Designing an antibody Fv against nitrogen regulatory protein P-II

How does a binder complement a surface where acidic, basic and nonpolar side chains lie close together? A charge that attracts one neighbour may repel the next, and covering a hydrophobic patch may strip water from a polar group beside it. This is the problem posed by a mostly helical site on nitrogen regulatory protein P-II from Sphingomonadaceae.

The target sequence is: MSKLVHRKRLEIIADLEMADWLADEAEAVGITHFTIVPTLGGKGVHGRWRNDGIGGQGKCLFLSVTSEARASALIDRIGPLLSDYKIVMDMADVEVLRGDRFQ

The starting Fv is: VH: QVQLVQSGAEVKKPGASVKVSCKASGYNFRFRSIEWVRQAPRQGLEWMGEISVGPSYTRLNQKFKDRVTMTRDTSTSTVYMELSSLRSEDTAVYYCARIRASGSFSYWGQGTLVTVSS VL: DIVMTQTPLSLSVTPGQPASISCRSSQSFLNSDASPFLYWYLHKPGQPPQLLIYELSNRYSGVPDRFSGSGSGTDFTLKISRVEAEDVGVYYCMQLLKFPYTFGGGTKVEIK

Predicted starting complex, target first:
């Protein structure tokens, strides 16, 4: 009986110190279900970086599956900040399987 | 336990500026936005803008963008709203607030009466 | 700017009777997703505004269950099932969908 429903998946990479701010911005537009993951490291415009606390800035990954309306609202709030704060943001159309009950 | 405490009432002449302070306590100031809302006598509520405290970014009502400046001081957990080139229609009570409740709490400052008269 | 139009402008209610306040937006809230972007406030005399309903229909902490919010599209309603003396004040709807955020014009509720 479960059916796939269409949603948006948001992915946002930002400095680790911005994680709580990302949470507040998401909540401001009604996104109350999300996961924030510290990253091990990566490479960006300014070279390689690591989340090891030695001499560099760590980054986090924000993940949420939400409605198109809420995703658009978050993009509107954060979009003007992307270049000044080194935020990478993408969005994908996804289908989400609503869970059936398990015995 | 959450409090937003505003600076006291002010009387100003047309053309002057006013700077209202709003000191936050009882929550982690660094991670929350603060809104500014005003109410002129016998009028409704009007949103002026918000300041994001983390990245120190403002989102302003275009009606005020050239006259309003919002700043913050994280060391004192205080945000400021400065309105310049004051006019008599700027006479109002000015509030700082957390207006949303999703995942947090909503709380309003006590208000600051600003009177603009000759 | 999204204009929020409230009706009625004032309401005089016998204690214990119901009250209903309408709020209409000048633009539809997109995708008919329930409006997480519609709030209701009560501004009592001598106090700052206080939140009653957030995200269309959720009662804020401490708000009695006699208050309920509903609506969709452009039409939103706050209902008070039994008005009490402490409910006197000016009620405002607010949209937080698009900048600038805007309030309705207010509805003054009084006791007869």
């Amino acid at each position: 009986m479960s059916k796939l429903v269409h949603r948006k998946r948001l992915e946002i990479i930002a400095d680790l110190e911005m994680a709580d701010w990302l949470a507040d911005e998401a909540e401001a537009v009604g996104i109350t279900h999300f996961t924030i993951v510290p990253t091990l490291g990566g490479k960006g415009v300014h070279g390689r970086w690591r989340n090891d606390g030695i001499g560099g800035q760590g980054k986090c990954l924000f993940l949420s599956v939400t409605s198109e309306a809420r995703a658009s609202a978050l993009i509107d709030r954060i979009g003007p900040l992307l270049s000044d704060y080194k935020i990478v943001m993408d969005m994908a159309d996804v289908e989400v399987l609503r869970g059936d009950r398990f015995q | 336990q959450v409090q937003l405490v505003q600076s006291g009432a002010e009387v100003k002449k047309p053309g002057a500026s006013v700077k209202v302070s709003c000191k936050a306590s009882g929550y982690n100031f660094r991670f929350r936005s603060i809104e500014w809302v005003r109410q002129a006598p016998r009028q409704g509520l009007e949103w002026m803008g918000e300041i994001s405290v983390g990245p120190s970014y403002t989102r302003l009502n275009q009606k005020f963008k050239d006259r309003v400046t919002m700043t913050r001081d994280t060391s004192t957990s205080t945000v400021y709203m400065e309105l310049s080139s004051l006019r008599s229609e700027d006479t109002a009570v000015y509030y700082c607030a957390r207006i949303r409740a999703s995942g947090s709490f909503s709380y309003w400052g006590q208000g600051t009466l600003v009177t603009v008269s000759s | 700017d999204i204009v929020m139009t409230q009706t009625p402008l004032s309401l005089s209610v016998t204690p214990g009777q119901p009250a209903s306040i309408s709020c209409r937006s000048s633009q539809s809230f997109l995708n008919s997703d329930a409006s997480p972007f519609l709030y209701w406030y009560l501004h009592k005399p001598g106090q700052p505004p206080q939140l009653l309903i957030y995200e269309l229909s959720n009662r804020y902490s401490g708000v009695p269950d006699r208050f309920s919010g509903s609506g969709s599209g452009t039409d939103f309603t706050l209902k008070i099932s039994r008005v009490e003396a402490e409910d006197v004040g000016v009620y405002y709807c607010m949209q937080l969908l698009k900048f600038p955020y805007t309030f309705g014009g207010g509805t003054k509720v009084e006791i007869k």

All structures and outcomes here are computed predictions, and none comes from an experiment. Binder residues are marked HC for the heavy chain or LC for the light chain, and target residues carry no chain label. Numbering is sequential along each chain and follows no antibody convention.

In the starting model, CDR-H1 meets the target's acidic D20, D24 and E27. CDR-H2 covers W21, L81 and Y85, CDR-H3 lies along E27 and A28, and residues from both chains surround target R77. Each design is compared with the best so far, called the incumbent, which is initially the starting Fv.

The first mutation, R to D at position 100 of the HC, is predicted to be beneficial. This CDR-H3 arginine rests against target A28 and hydrogen bonds to its backbone, but also brings a positive charge near target R77. Aspartate only grazes E27 and A28, while HC S102 and HC G103 now form backbone-to-backbone hydrogen bonds with those residues. Target D24 gains a backbone hydrogen bond from HC R32, losing one from HC S33 and a salt bridge with HC R98. A short acidic side chain may relieve repulsion and let the loop settle. This design becomes the incumbent.

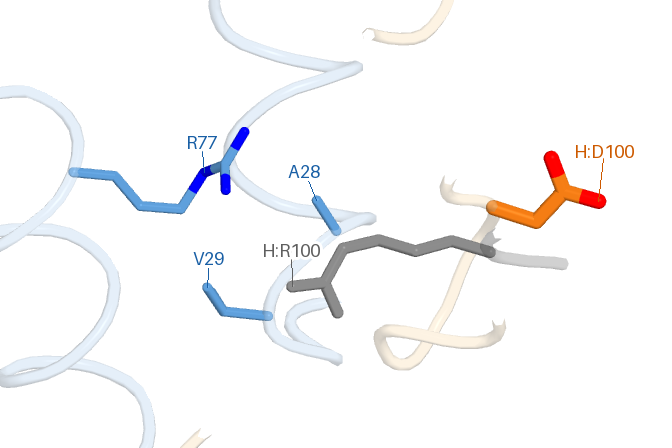
HC R to D at position 100, with the old side chain gray, the new one orange, and target A28, V29 and R77 blue. Dashes in these pictures mark polar contacts in a single prediction; some don't hold up in repeat predictions, and the text doesn't count them.

Changing Y to K at position 60 of the LC is predicted to be neutral. Neither side chain keeps steady contact with the target from this CDR-L2 position, which probably explains the indifference. Tyrosine stays.

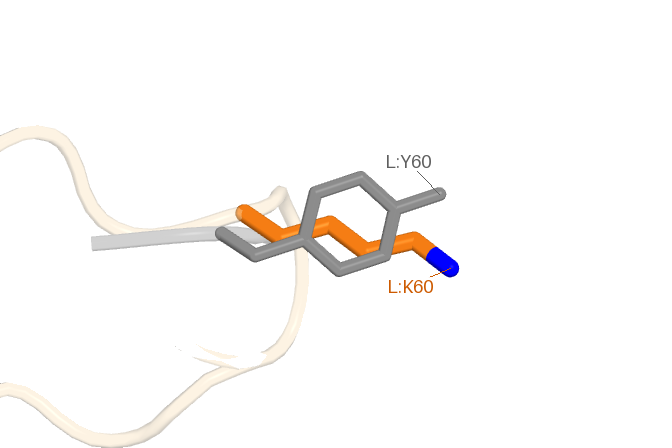
LC Y to K at position 60, with no target residue near enough to draw.

In CDR-H1, R to N at position 32 of the HC is predicted to be deleterious. Asparagine preserves the backbone hydrogen bond to target D24 but gives up arginine's salt bridges with D24 and E27. This acidic pair appears to favor a long, positive side chain, and arginine is retained.

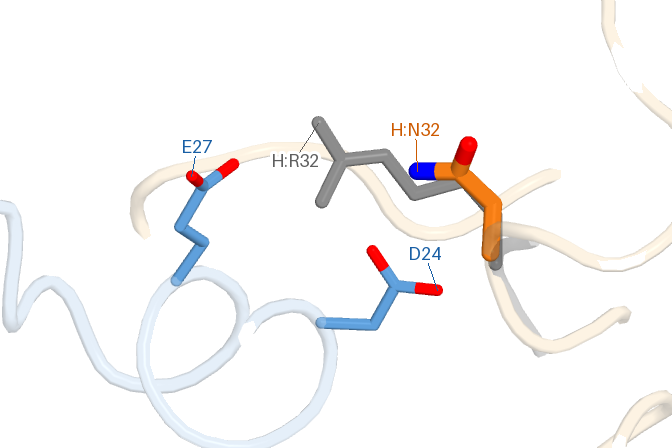
HC R to N at position 32, beside target D24 and E27.

The mutation P to E at position 55 of the HC is predicted to be strongly deleterious. Proline, in CDR-H2, sits against target W21 and Y85, with a backbone hydrogen bond to Y85. Glutamate keeps only the W21 contact. A carboxylate is costly to remove from water, so it likely suits this hydrophobic patch poorly. The incumbent stands.

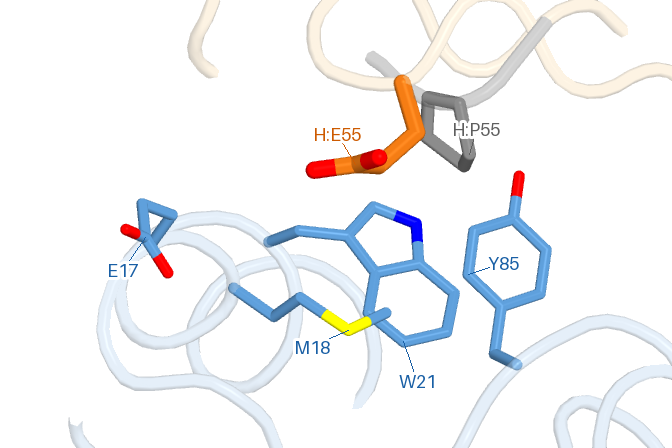
HC P to E at position 55, with target E17, M18, W21 and Y85.

A design with I to L at position 99 of the HC is predicted to be beneficial. Isoleucine only brushes target A28 and R77, whereas leucine settles against A28, and neighbouring HC A101 gains contact with target E27. The two side chains are isomers, so moving the branch away from the backbone plausibly improves the fit of CDR-H3. Leucine is carried forward with HC D100.

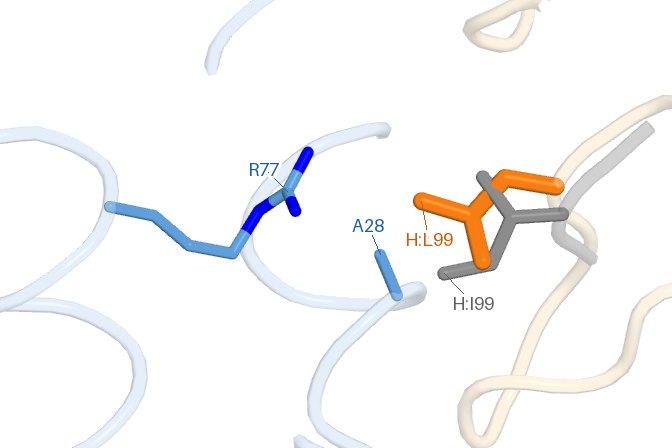
HC I to L at position 99, near target A28 and R77.

In CDR-H2, Y to F at position 57 of the HC is predicted to be neutral. Either ring lies against target L81, suggesting that the hydroxyl adds little. The backbone hydrogen bond from HC P55 to target Y85 disappears without evident cost. The incumbent keeps tyrosine.

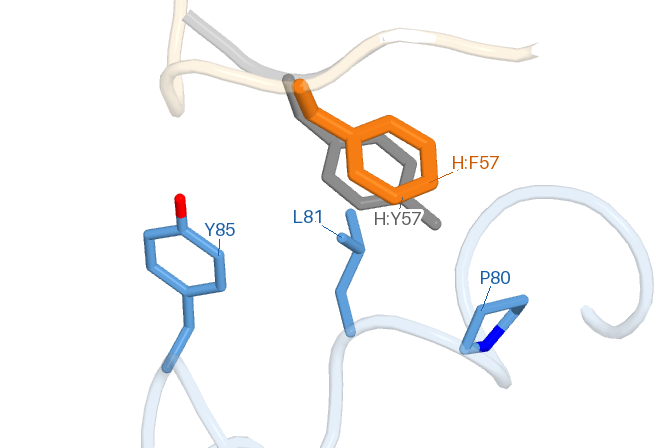
HC Y to F at position 57, with target P80, L81 and Y85.

In the same loop, S to K at position 52 of the HC is predicted to be strongly deleterious. Serine makes only glancing contact with target W21 and E25. The lysine design cannot be placed reliably on the target, so it offers no contacts to interpret. There may be too little room for a long side chain, even with an acid nearby. Serine remains.

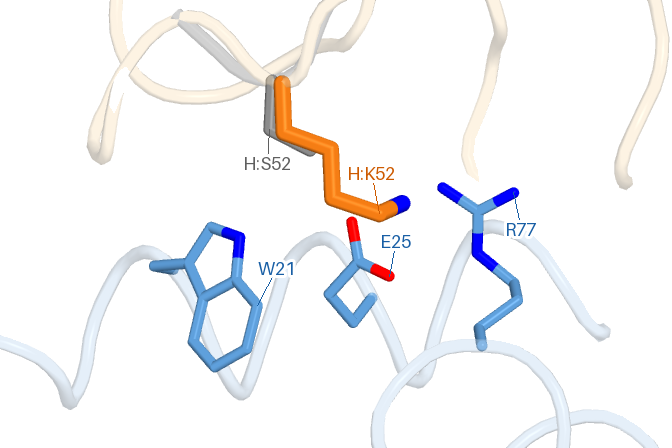
HC S to K at position 52, overlaid on the incumbent's pose, with target W21, E25 and R77.

The CDR-L3 mutation F to M at position 99 of the LC is predicted to be neutral. Phenylalanine leans on target R77, which methionine scarcely reaches, so this ring contact seems to contribute little. The mutation is not adopted.

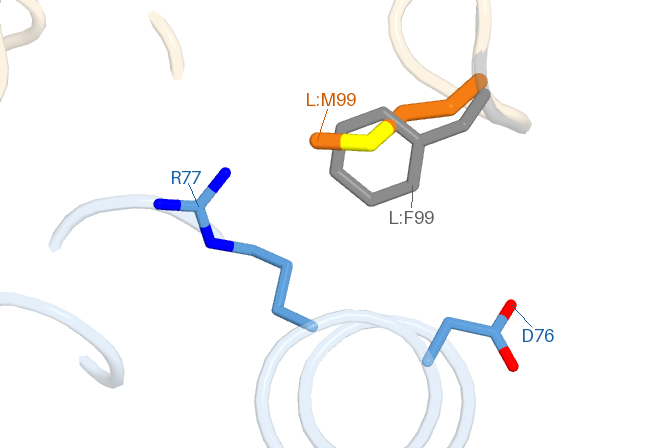
LC F to M at position 99, beside target D76 and R77.

Back in CDR-H2, P to I at position 55 of the HC is predicted to be beneficial. Isoleucine keeps the contacts with target W21 and Y85 and extends to M18, although the backbone hydrogen bond to Y85 is lost. Fuller nonpolar coverage apparently outweighs that bond. Glutamate loses the same bond, which suggests that its penalty comes mainly from charge and poorer packing. Isoleucine joins the incumbent.

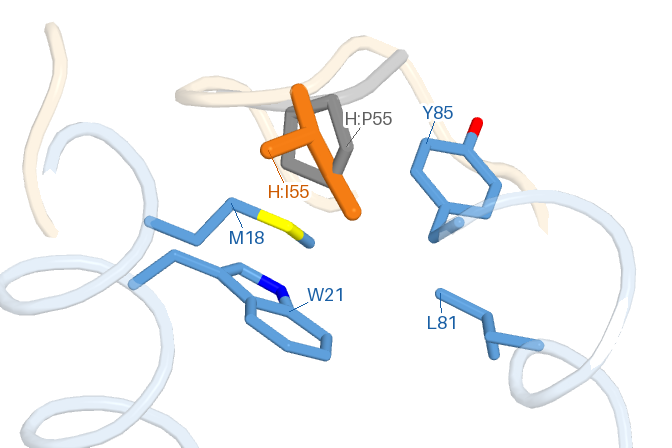
HC P to I at position 55, with target M18, W21, L81 and Y85.

Changing R to Y at position 32 of the HC is predicted to be deleterious. Tyrosine finds no lasting contact, forfeiting the salt bridges to target D24 and E27 and the backbone hydrogen bond to D24. Neither a small amide nor a large ring replaces arginine, which points to charge as the useful property. The incumbent is unchanged.

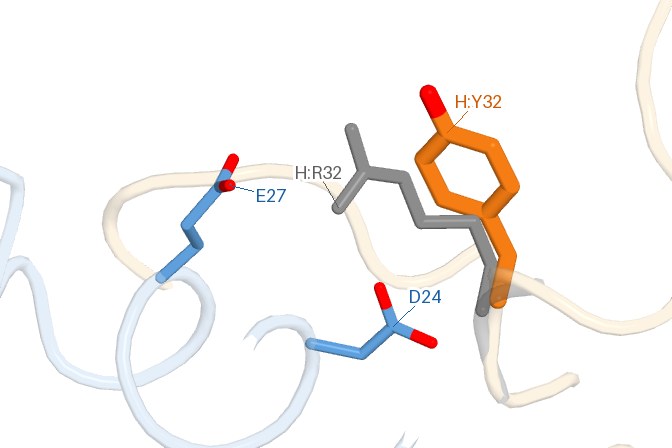
HC R to Y at position 32, near target D24 and E27.

In CDR-L2, E to L at position 55 of the LC is predicted to be deleterious. Glutamate forms a salt bridge with target R70, while leucine merely skims it. Contact with target A69 also passes from LC F37 to LC N31. The lost charge pair is the likeliest cause, and glutamate is kept.

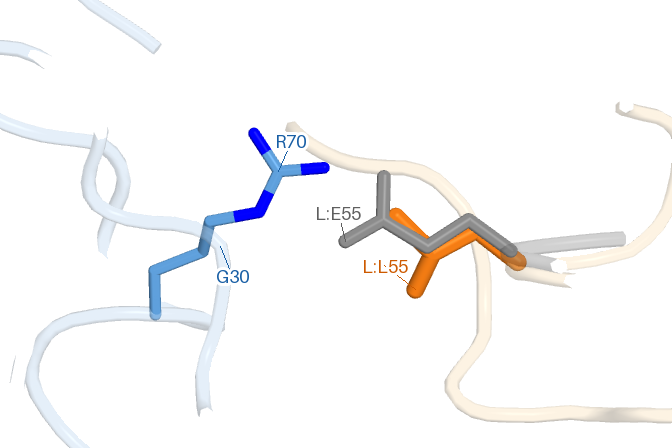
LC E to L at position 55, with target G30 and R70.

The mutation D to M at position 100 of the HC is predicted to be strongly deleterious. Aspartate hardly meets target A28, whereas methionine lies against E27. HC A101 gains a backbone hydrogen bond with target A28 and contact with V29, and LC K98 pairs with target D76. However, HC R32 loses its backbone hydrogen bond to D24 and its salt bridge with E27, and HC L99 loses its packing against A28. The longer side chain seems to displace interactions worth more than those it creates. Aspartate stays.

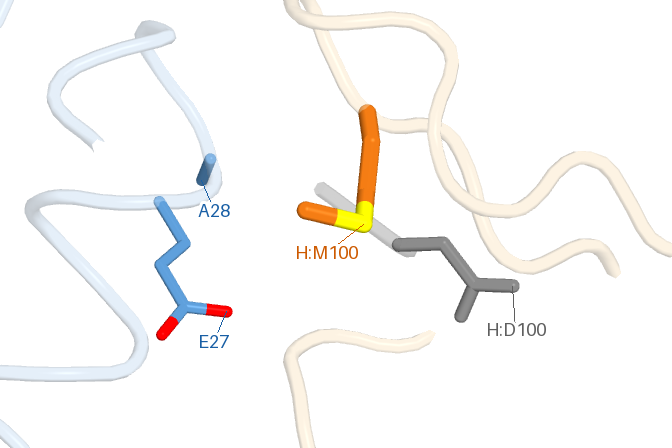
HC D to M at position 100, beside target E27 and A28.

A design with P to L at position 36 of the LC is predicted to be neutral. This CDR-L1 proline rests on target A69, and leucine trades that for a faint contact with R70. The position appears to tolerate the exchange, and the incumbent keeps proline.

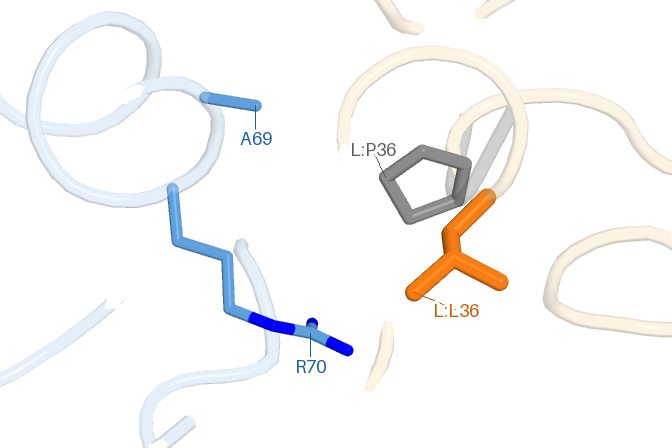
LC P to L at position 36, with target A69 and R70.

Changing S to N at position 52 of the HC is predicted to be deleterious. Asparagine hydrogen bonds to target E25, which serine only grazes, but HC R32 loses its backbone hydrogen bond to target D24. Together with the lysine result, this suggests a tight space where added bulk disturbs nearby contacts. Serine is retained.

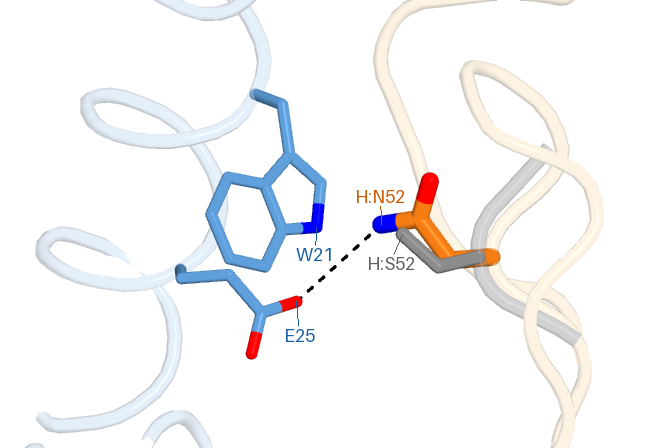
HC S to N at position 52, near target W21 and E25.

The mutation I to W at position 55 of the HC is predicted to be strongly deleterious. Tryptophan contacts target M18, W21 and Y85, as isoleucine does, and also reaches E17, while HC Y57 loses contact with target Y85. These changes alone do not explain so large a penalty, though the bulky ring may crowd the patch. Isoleucine remains.

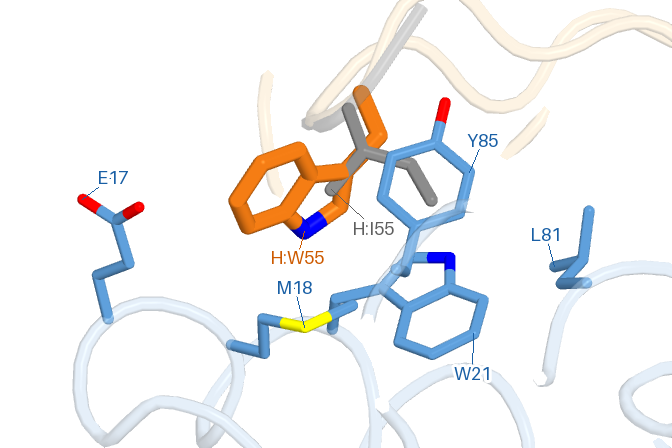
HC I to W at position 55, with target E17, M18, W21, L81 and Y85.

In CDR-L3, Y to V at position 101 of the LC is predicted to be strongly deleterious. Tyrosine hydrogen bonds to target R77. Valine, shorter and lacking a hydroxyl, makes no stable contact, and the Fv shifts on the target. The tyrosine may help set the binding orientation through its hydroxyl, its ring or both. The incumbent stands.

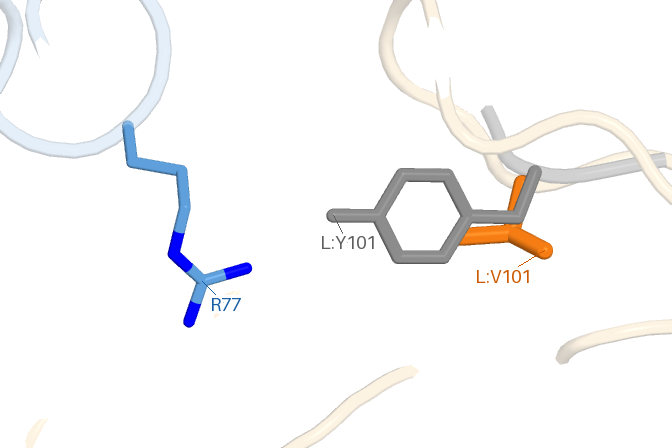
LC Y to V at position 101, beside target R77.

The best design overall combines three HC mutations: R to D at position 100, I to L at position 99 and P to I at position 55. Together they are predicted to be strongly beneficial relative to the start, and the interface is modelled with confidence.

Its sequence is: VH: QVQLVQSGAEVKKPGASVKVSCKASGYNFRFRSIEWVRQAPRQGLEWMGEISVGISYTRLNQKFKDRVTMTRDTSTSTVYMELSSLRSEDTAVYYCARLDASGSFSYWGQGTLVTVSS VL: DIVMTQTPLSLSVTPGQPASISCRSSQSFLNSDASPFLYWYLHKPGQPPQLLIYELSNRYSGVPDRFSGSGSGTDFTLKISRVEAEDVGVYYCMQLLKFPYTFGGGTKVEIK

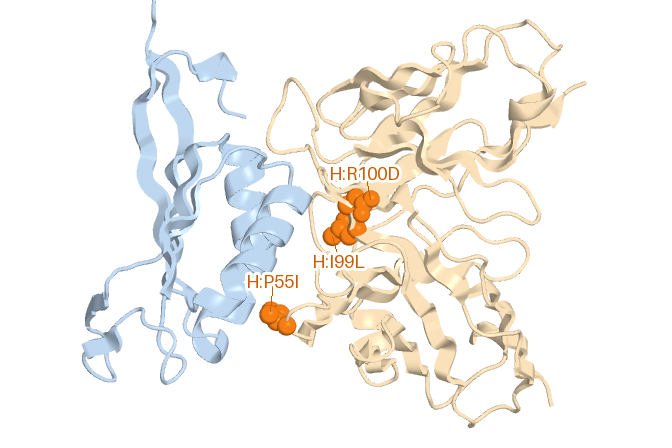
The whole final complex, with the target pale blue, the binder pale orange and the side chains that differ from the start as orange spheres.

Against this target, the predictions favor a medium-sized hydrophobic side chain, HC I55, on the patch formed by M18, W21 and Y85, with an aromatic ring at HC position 57 over target L81. They favor matched charges, with HC R32 facing target D24 and E27 and LC E55 facing target R70, and they favor LC Y101 as a hydrogen bond partner for target R77. In CDR-H3, the preferred arrangement has HC L99 against target A28 and a short, acidic HC D100, with the loop backbone bonding to target E27 and A28. LC positions 36, 60 and 99 tolerate the replacements tried.

The predictions argue against an acid or a very large ring at HC position 55, side chains bulkier than serine at HC position 52, long side chains at HC position 100, and removal of HC R32, LC E55 or LC Y101. They favor added contact where the important neighbouring interactions survive it.